The starting design is a 91-residue helical minibinder, modelled against a helical surface of a DNA alkylation repair enzyme from Lishizhenia.

Target sequence: MKSFRNKLIEILPQSSEEQRKAMAIEMMRSQCLPSQFKDLLLCEKTGRRFSWMISNLAQLNPEYLVRDLPTLWEIAEKVEGFDFKSSFTNYWRYCGVPSSQETIAINYLMEVLEKNKHTTTIQSRALRVMQKVILQHPDLSQELVAILIANYPLYERGMQQRVGKFLKHKKSELLQFALFIFLF

Starting design: MKKVIEEAKEFLKEYFKRNGDKKSYVRVLRLLEFLEKAASRRYERLKEELEESGENDEELKEEIKKAEEKLIILAPLKEFVRELMEEAEKR

Residues numbered above 100 belong to the target, and the rest to the binder. The binder's first helix lies against Glu173, Leu174 and Phe177. Its second runs from Gln142 past Ala146 toward Glu114 and Leu154, and its third meets Ile181 and Phe182.

All structures and binding effects here are computed, not measured. Each mutant is built on the best design so far, called the template, and compared with it.

## Tyr15 and Arg41

The mutant with Y15I and R41K comes out far behind in the prediction. In the template, Tyr15 on the first helix packs against the target's Glu173 and Leu174, while Arg41 on the second forms a salt bridge with Glu114. Isoleucine has less reach than tyrosine, and lysine offers fewer hydrogen bonds than arginine. Either could matter, but the mutant has no reliable placement to inspect.

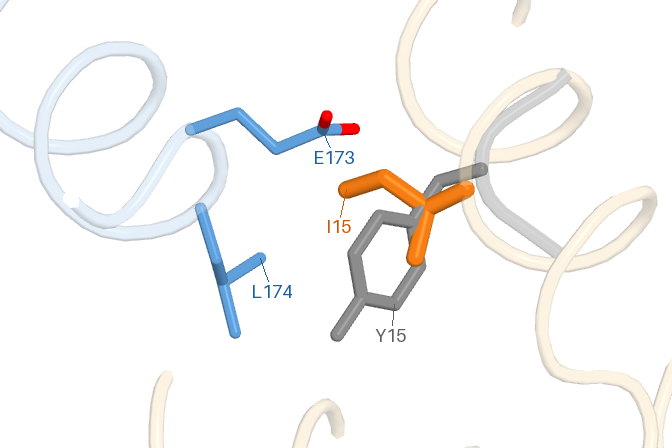
Y15I, laid onto the template's pose near Glu173 and Leu174, with the old side chain gray, the new one orange and target residues blue. Only one of the repeated predictions is pictured each time, with dashes for its possible hydrogen bonds; the description keeps to bonds found in a majority of the models.

## Ala8, Leu12 and Phe34

Together, A8L, L12V and F34T are predicted to bind worse. Ala8 sits against the target's Phe177, which Leu12 only grazes, and Phe34 covers Gln142 and Glu143. Leucine may crowd the first site, and threonine cannot cover as much as a ring. With the new pose uncertain, these remain guesses.

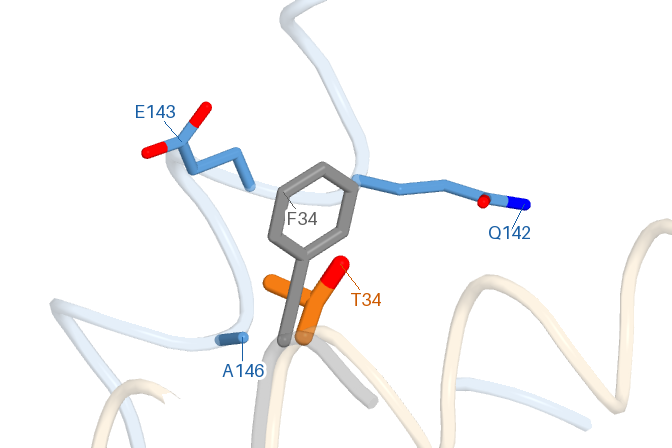
F34T beside the target's Gln142, Glu143 and Ala146.

## Changes on all three helices

Combining A8L, F34Y, R45N and L77G puts the mutant far behind in the prediction, with no dependable pose. Asparagine probably cannot match Arg45's hydrogen bonds to Asn151 and the Glu114 backbone. Leu77 hardly meets Ile181, but glycine could loosen the third helix. A8L and a replacement of Phe34 recur here, though neither is tested alone.

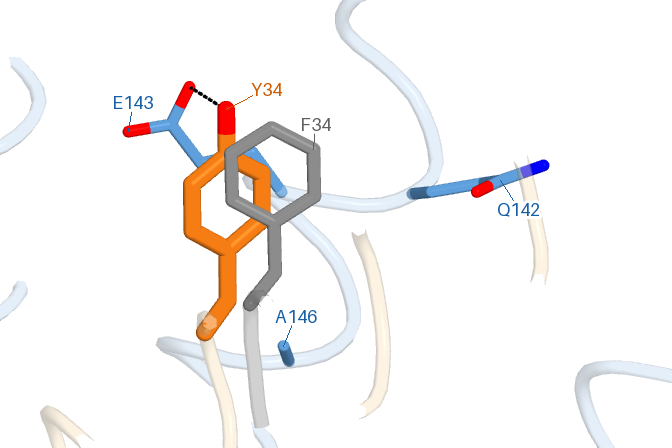
F34Y near the target's Gln142, Glu143 and Ala146.

## Leucine at position 70

K70L on its own is predicted to bind worse. Lys70, on the third helix, rests against the target's Phe182 and hydrogen-bonds to the backbone of Ile181 and Phe184. Leucine is shorter and has no polar tip, which suggests that lysine's particular shape and chemistry suit this spot. The mutant's placement is too uncertain to confirm that.

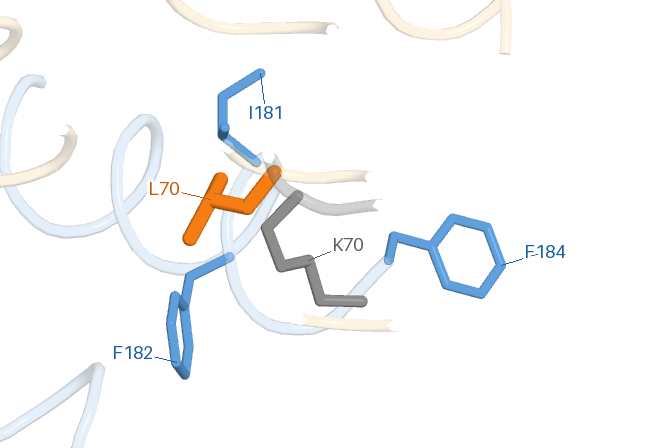
K70L with the target's Ile181, Phe182 and Phe184.

## Arg42, Arg45 and Lys70

With R42K, R45L and K70V, the mutant falls behind in the prediction and finds no settled pose. Arg42 on the second helix bonds to the Ala150 backbone and leans on Leu154, which lysine might also manage. Leucine and valine, however, cannot make the side-chain hydrogen bonds of Arg45 and Lys70. Their separate effects are unknown.

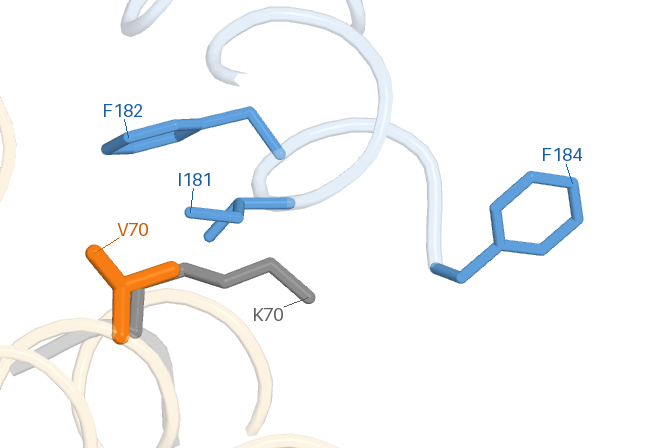
K70V, laid onto the template's pose beside Ile181, Phe182 and Phe184.

## Charges on the second and third helices

The set L12F, R42E, R45H and K70E is predicted to bind far worse. Glutamate cannot donate hydrogen bonds to backbone carbonyls as Arg42 and Lys70 can. Histidine shortens position 45, and phenylalanine adds bulk near Phe177. Lost polar contacts are a plausible cause, though no trustworthy pose emerges.

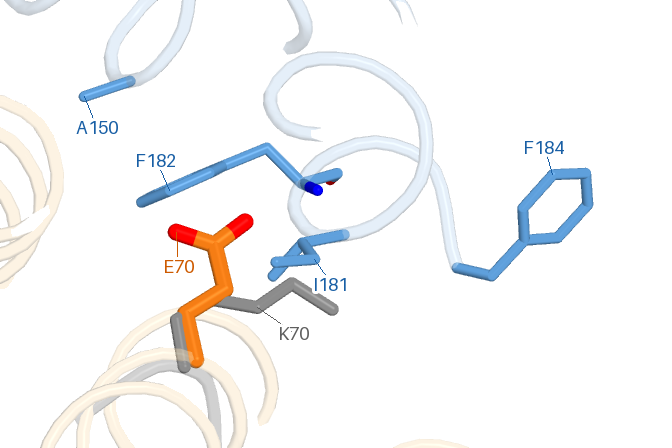
K70E, laid onto the template's pose with Ala150, Ile181, Phe182 and Phe184.

## Serine at position 27

R27S comes out ahead in the prediction. Arg27, early in the second helix, has a backbone hydrogen bond with the target's Gln142. Serine keeps it and adds another hydrogen bond to the same residue, so a short hydroxyl side chain seems well placed here. This mutant becomes the template.

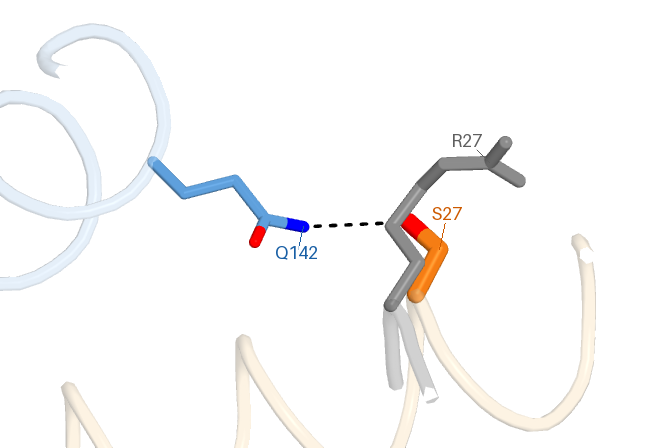
R27S next to the target's Gln142.

## Arg42 and a loop residue

R42F with N56T comes out about level in the prediction. Phe42 gives up arginine's bond to the Ala150 backbone and packs against Asn151 and Leu154, perhaps an even trade. Loop position 56 makes no lasting contact either way. Lys70 also loses its bond to Phe184, so that bond may be dispensable. The template stays.

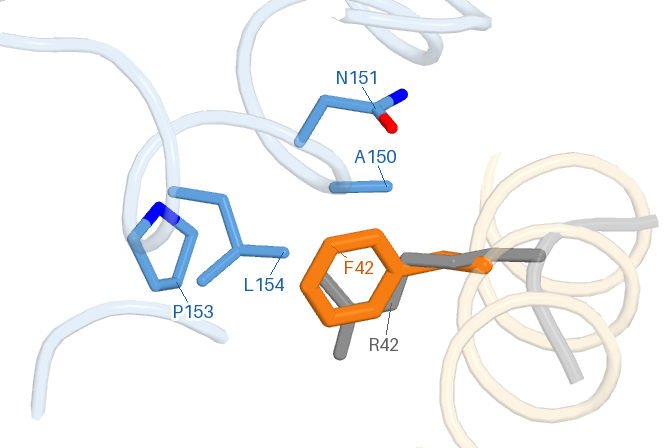
R42F among the target's Ala150, Asn151, Pro153 and Leu154.

## Ala8, Leu31, Lys70 and Leu74

A mutant carrying A8P, L31A, K70R and L74M lands far behind in the prediction, without a convincing pose. Proline can disrupt the first helix, and alanine removes most of the side chain that Leu31 lays against Leu174 and Leu175. The other two changes alter residues touching Phe182. They are chemically milder, but cannot be judged separately.

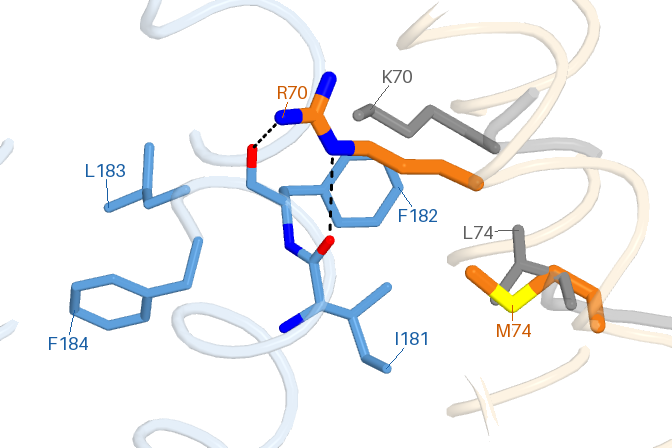
K70R and L74M near the target's Ile181, Phe182, Leu183 and Phe184.

## Arg30 and Ala38

R30E and A38Y together are predicted to bind far better. Position 30 packs on Gln142 before and after. Ala38, midway along the second helix, only brushes the target, whereas Tyr38 packs against Glu114, Glu143 and Ile147 and hydrogen-bonds to Glu143.

Nearby, Phe34 gains contact with Ala146, and salt bridges form from Lys37 to Glu143 and from Arg45 to Glu114. Tyrosine plausibly fills unused space, although its share of the gain is not isolated. Both changes join the template.

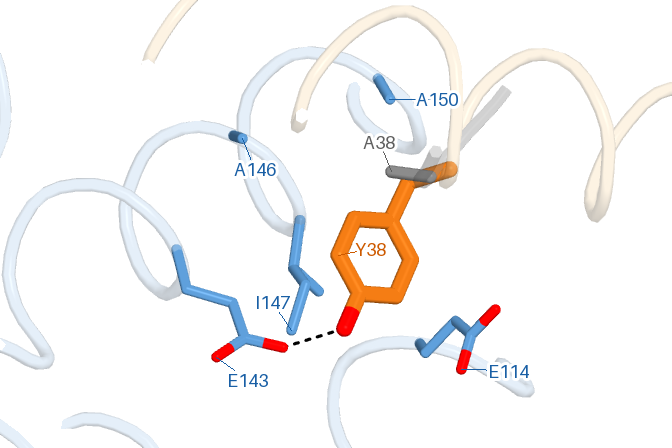
A38Y with the target's Glu114, Glu143, Ala146, Ile147 and Ala150.

## Phe11, Leu31 and Ala39

The prediction places F11M, L31Y and A39M far behind the template. Methionine removes the Phe11 ring that meets Glu173, Leu174 and Phe177. Tyrosine brings a hydroxyl toward the nonpolar Leu174 and Leu175, and Met39 may crowd Phe182 where alanine fits. The pose is too doubtful to choose among these explanations.

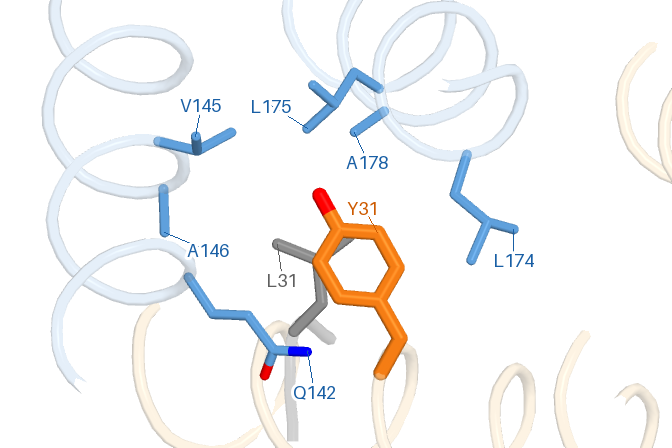
L31Y near the target's Gln142, Val145, Leu174, Leu175 and Ala178.

## Leu32, Glu63 and Lys90

L32F, E63H and K90A yield a mutant that is predicted to bind better. On the third helix, Glu63 scarcely reaches the target's Leu154, while His63 packs against it. A ring may suit that nonpolar neighbour better than a carboxylate. Positions 32 and 90 have no stable target contact before or after, so contacts cannot explain any part they play. All three changes carry forward.

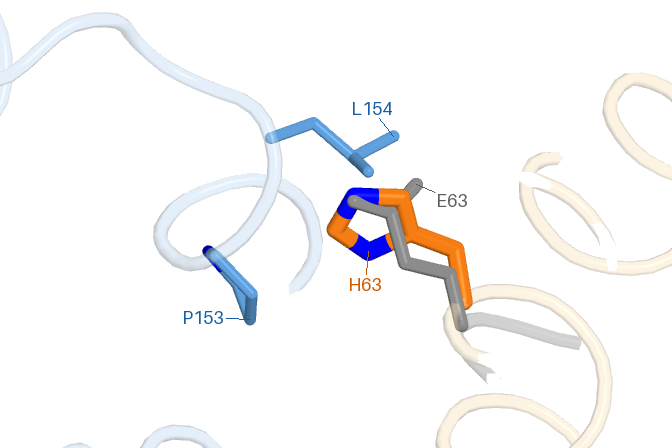
E63H beside the target's Pro153 and Leu154.

## Phe11 and Tyr38

F11D paired with Y38W is predicted to bind far worse, and its pose is unresolved. Aspartate replaces a packing ring with a negative charge beside the target's Glu173. Tryptophan is bulkier than Tyr38 and lacks the hydroxyl suited to bonding with Glu143. Either or both could be responsible.

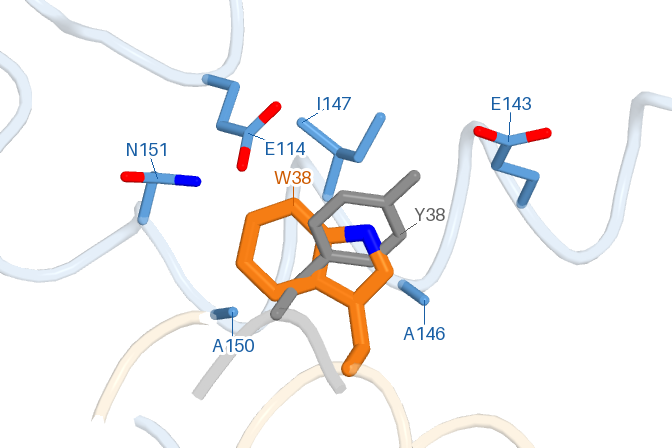
Y38W among the target's Glu114, Glu143, Ala146, Ile147, Ala150 and Asn151.

## Glu7, Val28, Leu31 and Arg42

The combination of E7Q, V28T, L31F and R42F moves ahead in the prediction. Phe31 keeps leucine's contacts with Leu174 and Leu175 and extends to Gln142, Val145 and Ala178. Thr28 meets Leu174 as valine did, and position 7 stays out of contact. Phe42 retains packing on Ala150, Asn151 and Leu154 without arginine's hydrogen bond.

Elsewhere, Val4 reaches Ile181, Tyr38 reaches Ala146 and His63 reaches Pro153. Phe11 leaves Leu174, Phe34 leaves Ala146, and Lys37 loses its salt bridge. Since R42F earlier appeared in a level mutant, fuller packing by Phe31 is a likely, unproven source of the gain. All four changes enter the template.

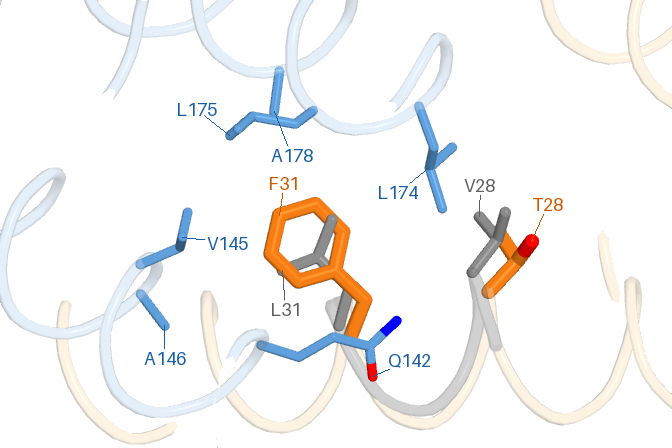
L31F and V28T with the target's Gln142, Val145, Leu174, Leu175 and Ala178.

## Along the second helix

S27D, F34K, K37R and F42I leave the mutant behind in the prediction. Asp27 keeps only the backbone bond to Gln142, and Arg45 loses its Glu114 salt bridge and Asn151 hydrogen bond. Lys34 and Ile42 keep their predecessors' packing partners. Lys34 adds a hydrogen bond to Gln142, Arg37 forms a salt bridge with Glu143, and Phe11 and Phe31 gain some packing. These additions apparently fail to offset the lost bonds and smaller packing surfaces, and the template stays.

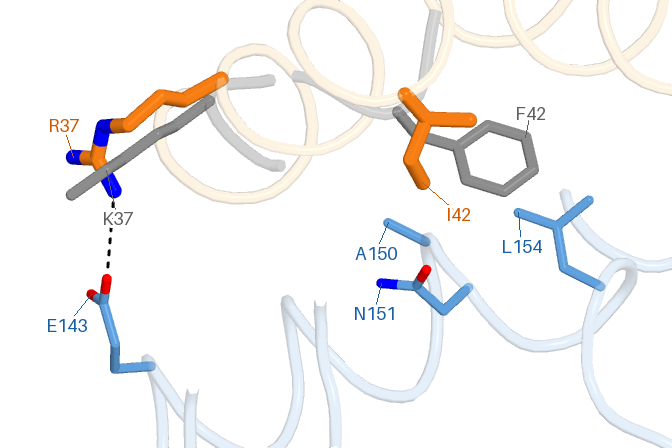
F42I and K37R near the target's Glu143, Ala150, Asn151 and Leu154.

## What the target favors

The best design carries E7Q, R27S, V28T, R30E, L31F, L32F, A38Y, R42F, E63H and K90A. It has a confidently modelled interface and is predicted to bind far better than the start.

Final design: MKKVIEQAKEFLKEYFKRNGDKKSYVSTLEFFEFLEKYASRFYERLKEELEESGENDEELKEHIKKAEEKLIILAPLKEFVRELMEEAEAR

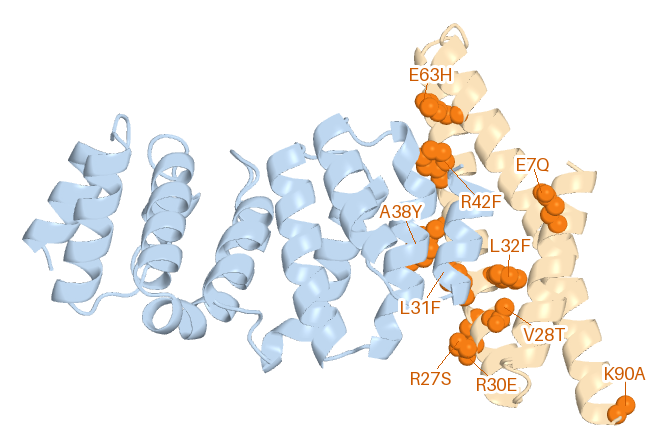
The final complex, with the target pale blue, the binder pale orange and side chains that differ from the start as orange spheres.

The predictions favor a second helix rich in rings: Phe31 over Val145, Leu174 and Leu175, Phe34 over Gln142 and Glu143, and Tyr38 packing on Ile147 while bonding to Glu143. Leu35 supplies nonpolar packing between them. Near Leu154, His63 fits, and position 42 accepts phenylalanine or arginine.

Around this core, they favor a small hydrogen-bonding serine at 27 and arginines at 41 and 45 facing Glu114. The first helix keeps a small Ala8, aromatic Phe11 and Tyr15, and Arg18 paired with Glu173, while Phe32 now also meets Phe177. Lys70, Ile73 and Leu74 cover Phe182.

The predictions argue against leucine at 70. More tentatively, since these changes come only in groups, they discourage removing the rings at 11, 15 and 34, shortening Arg45, enlarging positions 8, 38 and 39 further, placing acids at 11, 27, 42 or 70, and putting proline or glycine within the helices.